An exposed phenylalanine lies at the heart of this site on translation initiation factor 1A, on a sheet bordered by loops and a helical flank. The binder is a nanobody of 123 residues.

Target sequence: MINKNKKKQNNPDNEEEQITEARVRFPKKGELFGIIESRLGCGRMNVICSDGKTRIGRVPGKFKRRLWLREADVVIIKKWEFQGDKKGDVLYKYRKSQIGFLKKKNYLKSLNL

Starting nanobody: QVQLVESGGGLVQAGGSLRLSCAASESISDIFAMGWFRQAPGPEREFVATIIIFFGVTYYRNSVKGRFTISRDNAKNTVYLQMNNMKPEDTAVYYCAAVHLKRPPGQRPPWYWGQGTQVTVSS

All structures and outcomes here are computed predictions, and none has been checked by experiment. Numbering is sequential along each chain and follows no antibody scheme.

The phenylalanine is target F33, initially surrounded by binder F32 from CDR1 and I52, F55, V57 and Y59 from CDR2. Each design modifies the working design, the best so far, and is compared with it.

The first design combines F32->H and I52->V, and the modelled interface deteriorates sharply. Binder F32 lies across target F33, G34, I35 and V74, while binder I52 meets target F33 and S50. The variant cannot be placed reliably, so its contacts are unknown. A polar histidine may suit that hydrophobic patch poorly, but this design cannot separate the substitutions.

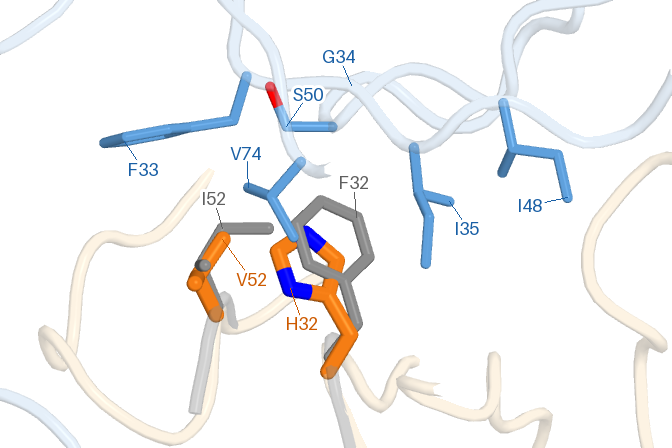
F32->H and I52->V overlaid on the earlier pose near target F33, I35, S50 and V74, with old side chains gray, new ones orange and target residues blue. Here and below, any dashes link polar atoms that lie close in one sampled model; some don't hold up in repeat predictions, and the text doesn't count them.

With D30->Q in CDR1 and Y59->K in CDR2, the modelled interface becomes far worse. Binder D30 forms a salt bridge with target K103, and binder Y59 rests against target L32, F33 and S50. No dependable pose emerges, and losing either the charge or the ring could be responsible.

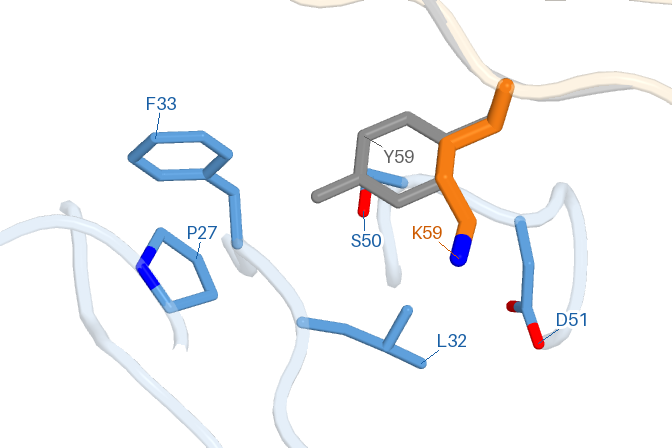
Y59->K overlaid on the earlier pose beside target L32, F33 and S50.

S29->R and F32->M in CDR1, together with L101->I in CDR3, bring a large deterioration of the modelled interface. Binder S29 and L101 only graze the target, so losing the F32 ring is a plausible cause, though arginine might also repel nearby target K103. The pose is too uncertain to decide.

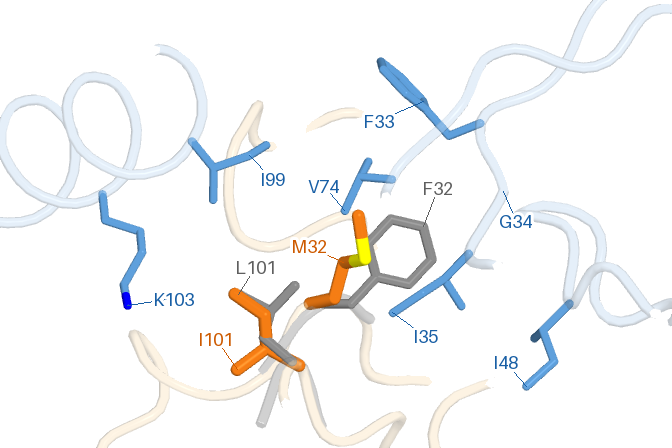
F32->M and L101->I overlaid on the earlier pose among target F33, I35, V74 and I99.

I52->V alone improves the modelled interface greatly and enters the working design. Valine, shorter by one carbon, keeps contact with target F33 and gives up target S50, while binder L101 settles against target K103. The smaller side chain may let the loops seat more comfortably. This also points to F32->H as the damaging substitution in the first design.

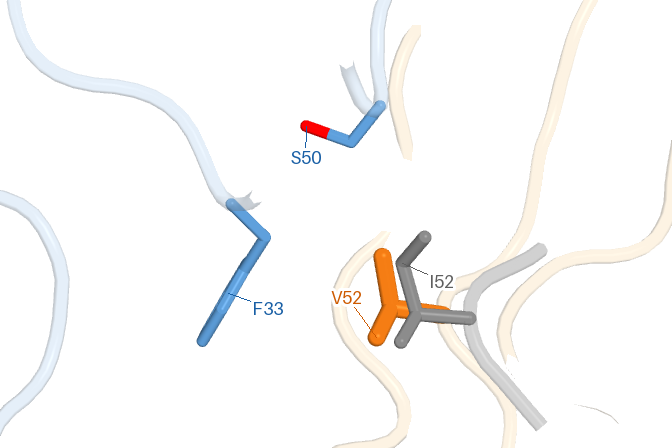
I52->V beside target F33 and S50.

Next comes Y59->F in CDR2, with which the modelled interface deteriorates severely. The ring still touches target L32, F33 and S50, but the hydrogen bond that tyrosine makes to S50 in the working design disappears, and binder V57 loses target F26. Since only a hydroxyl is removed, that bond probably helps position CDR2.

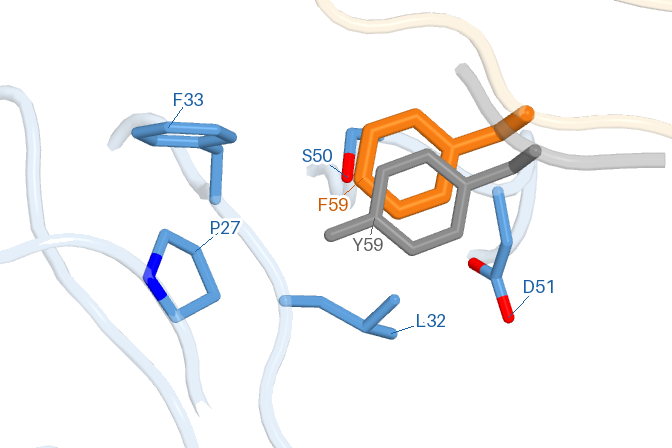
Y59->F with target L32, F33, S50 and D51.

A design carrying T50->Q and F55->R in CDR2 and R103->I in CDR3 gives a much poorer modelled interface. Binder T50 had hydrogen-bonded to the backbone of target S50, binder F55 had nestled among target V24, F26, F33, Y94 and L102, and binder R103 had merely brushed target A72. The variant has no trustworthy pose. Disturbing the bond or placing a charge among hydrophobic residues could each explain that.

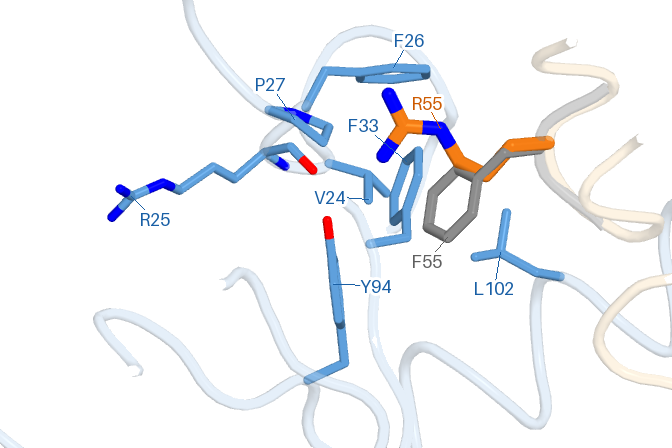
F55->R overlaid on the earlier pose near target V24, F26, F33, Y94 and L102.

When CDR3 takes L101->F and P109->V, the modelled interface deteriorates. The new ring extends from target K103 to V74 and I99, and the valine skims target E37, where proline had no lasting contact. However, binder D30 loses its salt bridge, and binder V57 and Y59 lose target F26 and F33 respectively. Added bulk may be displacing other parts of the nanobody.

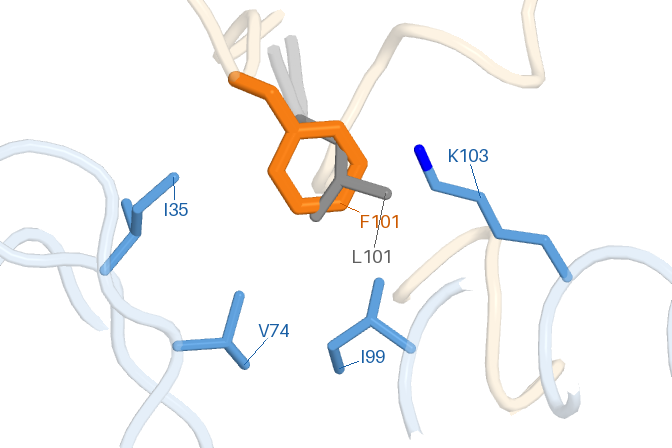
L101->F among target I35, V74, I99 and K103.

The single CDR1 substitution F32->D makes the modelled interface far worse, leaving no reliable pose. A short, charged side chain replaces the ring that covered target F33, G34, I35 and V74. The likely cost is both lost packing and the removal of water from a carboxylate on a nonpolar surface.

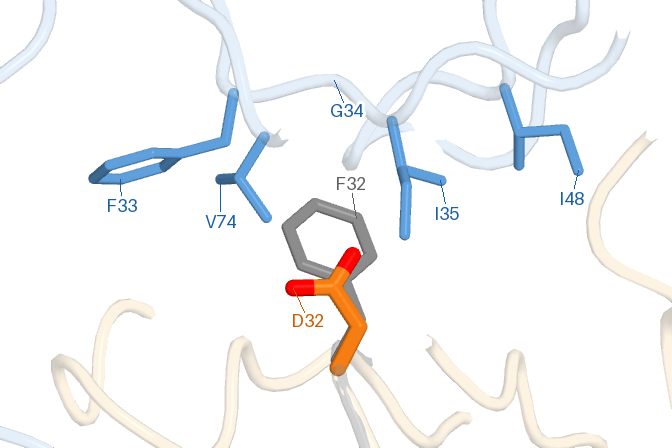
F32->D overlaid on the earlier pose against target F33, G34, I35 and V74.

With F54->I in CDR2 and P109->T in CDR3, the modelled interface improves, and both are carried forward. Isoleucine releases target V74 and L102 but retains I99 and the backbone hydrogen bond to N106. Threonine lightly touches target E37, and binder R103 gains a salt bridge with target E71. Replacing proline may free CDR3 to form that pair, although neither substitution is isolated.

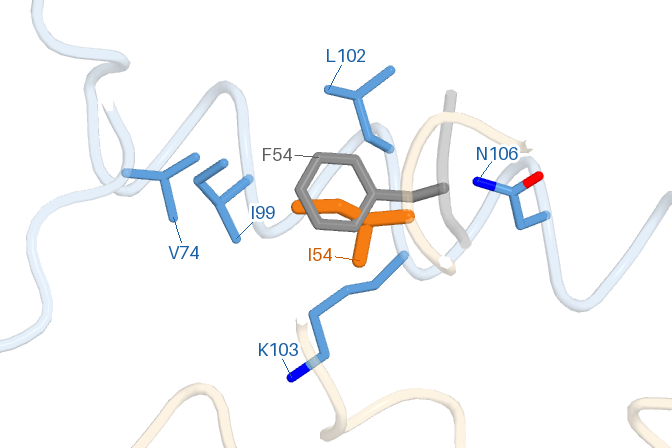
F54->I with target V74, I99, L102 and N106.

Pairing F32->V with L101->F causes a steep deterioration of the modelled interface, and the nanobody's placement becomes uncertain. Valine is hydrophobic but probably too small to cover target F33, G34, I35 and V74 as the ring does. Enlarging binder L101, which rests on target I99 and K103, may also contribute.

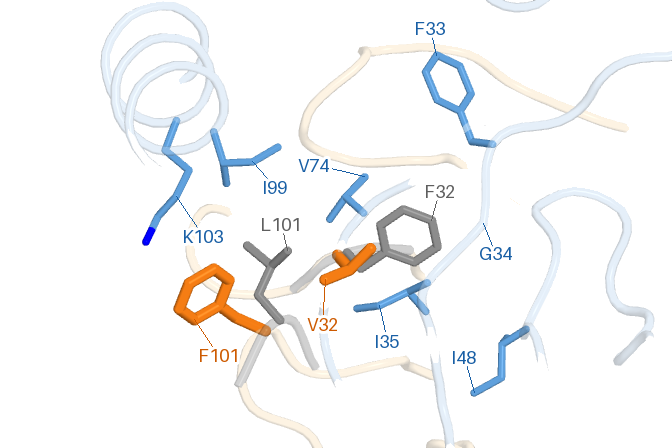
L101->F and F32->V overlaid on the earlier pose near target F33, I35, V74, I99 and K103.

S29->Y, V52->Q and L101->F alter all three CDRs, and the modelled interface deteriorates heavily. The aromatic substitutions add bulk near target K103, while glutamine puts a longer, polar group where valine touched target F33. Without a credible pose, their effects cannot be told apart.

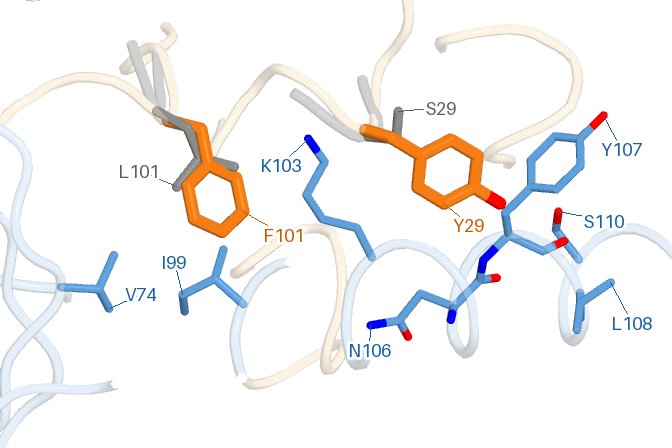
L101->F and S29->Y overlaid on the earlier pose along target I99, K103, N106 and Y107.

Under Y59->N in CDR2 with V99->W and T109->H in CDR3, the modelled interface again deteriorates greatly. Asparagine bonds to the backbone of target S50 and touches D51 but abandons L32 and F33, and binder V57 loses target F26. Tryptophan keeps valine's contact with target I48, and histidine gains a hydrogen bond to target E37. The new polar contacts may be poor compensation for tyrosine's ring and hydroxyl, though the CDR3 substitutions could share the blame.

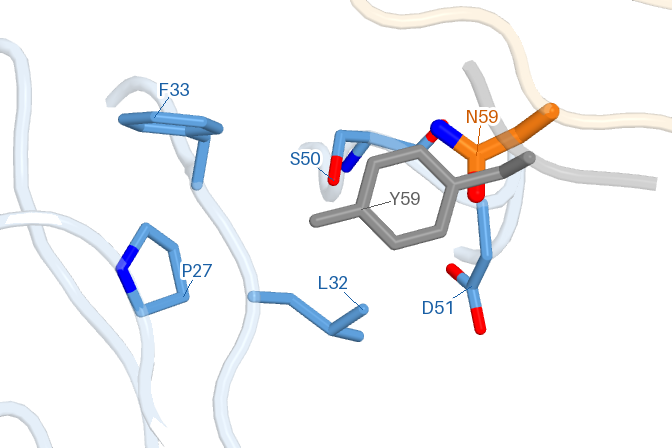
Y59->N beside target L32, F33, S50 and D51.

The combination S29->D, Y59->R and R103->G leaves the modelled interface far poorer, with no dependable pose. Binder S29 had only slight contact with target K103. More is probably lost with the tyrosine, bonded to target S50, and the arginine, which engaged target E71 and the backbone of E37.

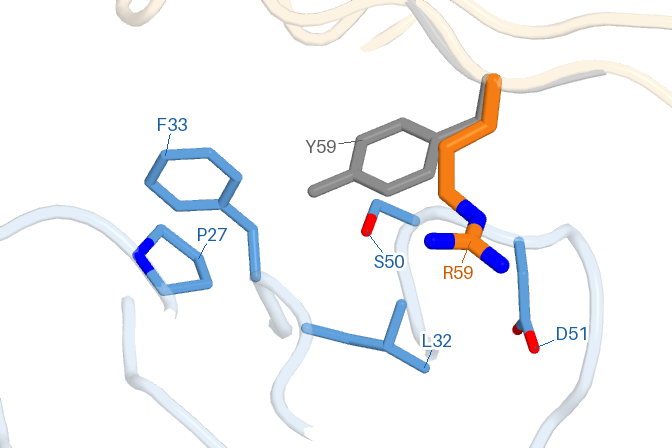
Y59->R overlaid on the earlier pose near target L32, F33, S50 and D51.

F55->A in CDR2 leaves the modelled interface essentially unchanged. Alanine keeps target F33, gives up V24, F26, Y94 and L102, and adds a backbone hydrogen bond to N106. Binder S29 and I54 now engage target K103, and binder N74 shifts from target S110 to Y107, while binder Y59 and L101 lose target F33 and I99 respectively. Gains along the helical flank appear to offset the losses.

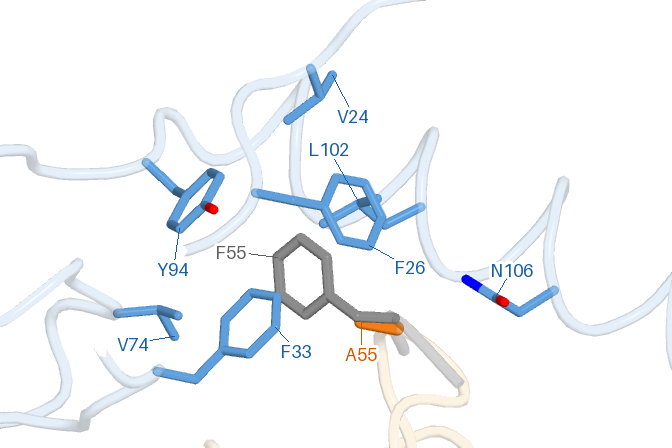
F55->A among target F26, F33, Y94, L102 and N106.

With F55->I and L101->F, the modelled interface deteriorates markedly. Isoleucine retains only target F26 and F33, the new phenylalanine adds target V74, and binder I54 reaches target L102. Binder D30 loses its salt bridge, and binder R72 approaches the like-charged target K109. Since alanine is tolerated at binder position 55, lost bulk is an unlikely cause; suspicion falls on L101->F or isoleucine's branched shape.

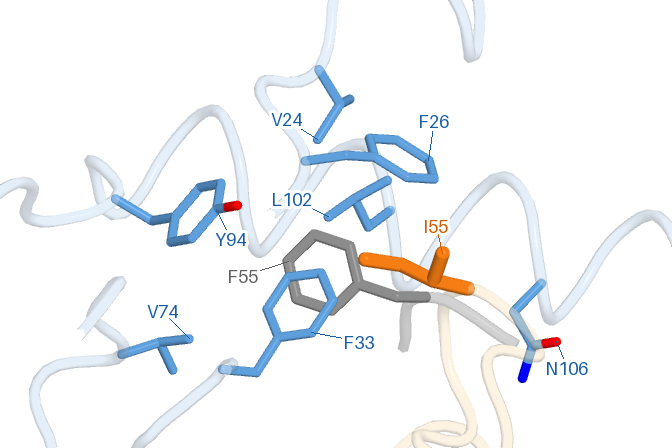
F55->I with target V24, F26, F33, Y94 and L102.

F55->A, joined by H100->Y and P110->G in CDR3, improves the modelled interface, and all three enter the working design. Alanine touches target F26 and F33, tyrosine grazes target I35 as histidine did, and glycine loosens proline's contact with target E37. Binder S29 gains a backbone hydrogen bond to target K103, binder I54 leans on that lysine, and binder N74 bonds to target S110. Binder D30 loses its salt bridge, and binder Y59 and L101 release target F33 and I99. As F55->A alone is neutral, the CDR3 pair seems to matter, perhaps through flexibility, but its own contacts do not explain the gain.

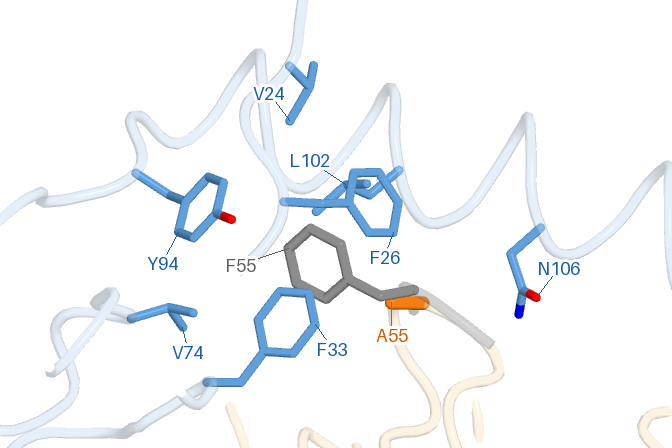
F55->A near target F26, F33, Y94 and L102.

I54->F in CDR2 with R103->K and P104->I in CDR3 holds the modelled interface about level, so the working design stands. Phenylalanine keeps target I99 and trades K103 for F33, V74, L102 and a backbone bond to N106. The binder's new lysine loses the salt bridge to target E71 and sits near target K103, while binder position 104 still makes no steady contact. Extra packing and poorer charge pairing may cancel.

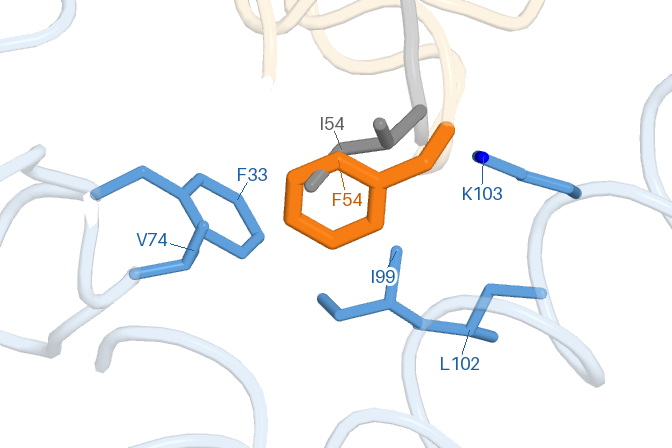
I54->F among target F33, V74, I99, L102 and K103.

On its own, R103->K makes no appreciable difference to the modelled interface and is not retained. Lysine lies against target E71 without arginine's salt bridge, suggesting that this bridge is dispensable here.

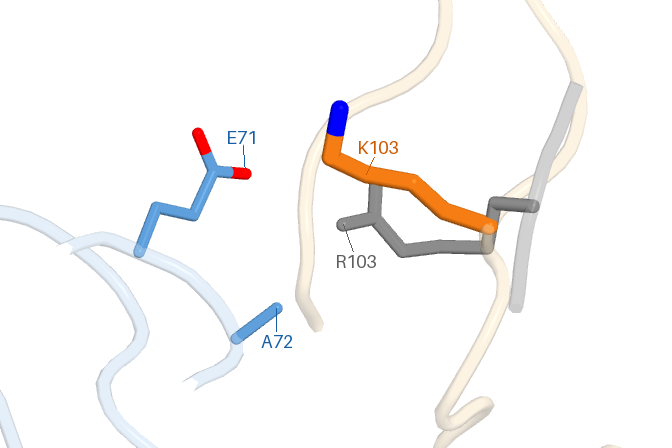
R103->K beside target E71 and A72.

The best design overall carries I52->V, F54->I, F55->A, H100->Y, P109->T and P110->G. Its interface is predicted with confidence and is far better than the starting model's.

Final nanobody: QVQLVESGGGLVQAGGSLRLSCAASESISDIFAMGWFRQAPGPEREFVATIVIIAGVTYYRNSVKGRFTISRDNAKNTVYLQMNNMKPEDTAVYYCAAVYLKRPPGQRTGWYWGQGTQVTVSS

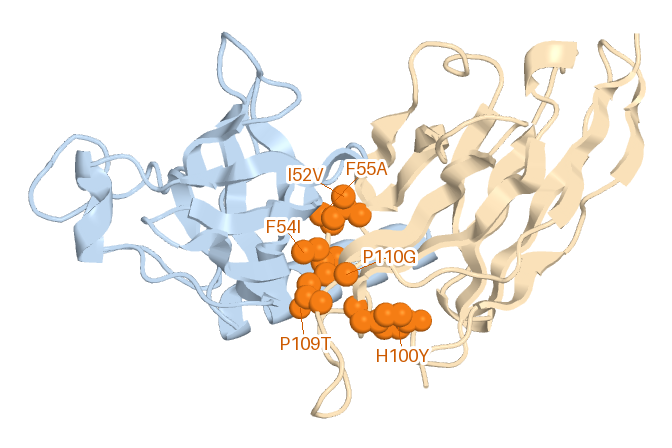
The final complex, with the target pale blue, the binder pale orange and side chains that differ from the start as orange spheres.

The predictions favor a binder anchored by F32, over target F33, G34, I35 and V74, and by Y59, whose hydroxyl bonds to target S50. Around these anchors they favor compact hydrophobic side chains: valine at binder position 52, with alanine sufficient at 55 and either isoleucine or phenylalanine workable at 54. The best model also has hydrogen bonds to target K103, N106 and S110, and a CDR3 with tyrosine at 100, glycine at 110 and a threonine at 109 that bonds to target E71, although these CDR3 substitutions are never tested singly. The salt bridges from binder D30 and R103 appear negotiable. The predictions argue against replacing binder F32 or Y59 and, from combined substitutions only, against phenylalanine at 101 or long polar or charged side chains at 52 and 55.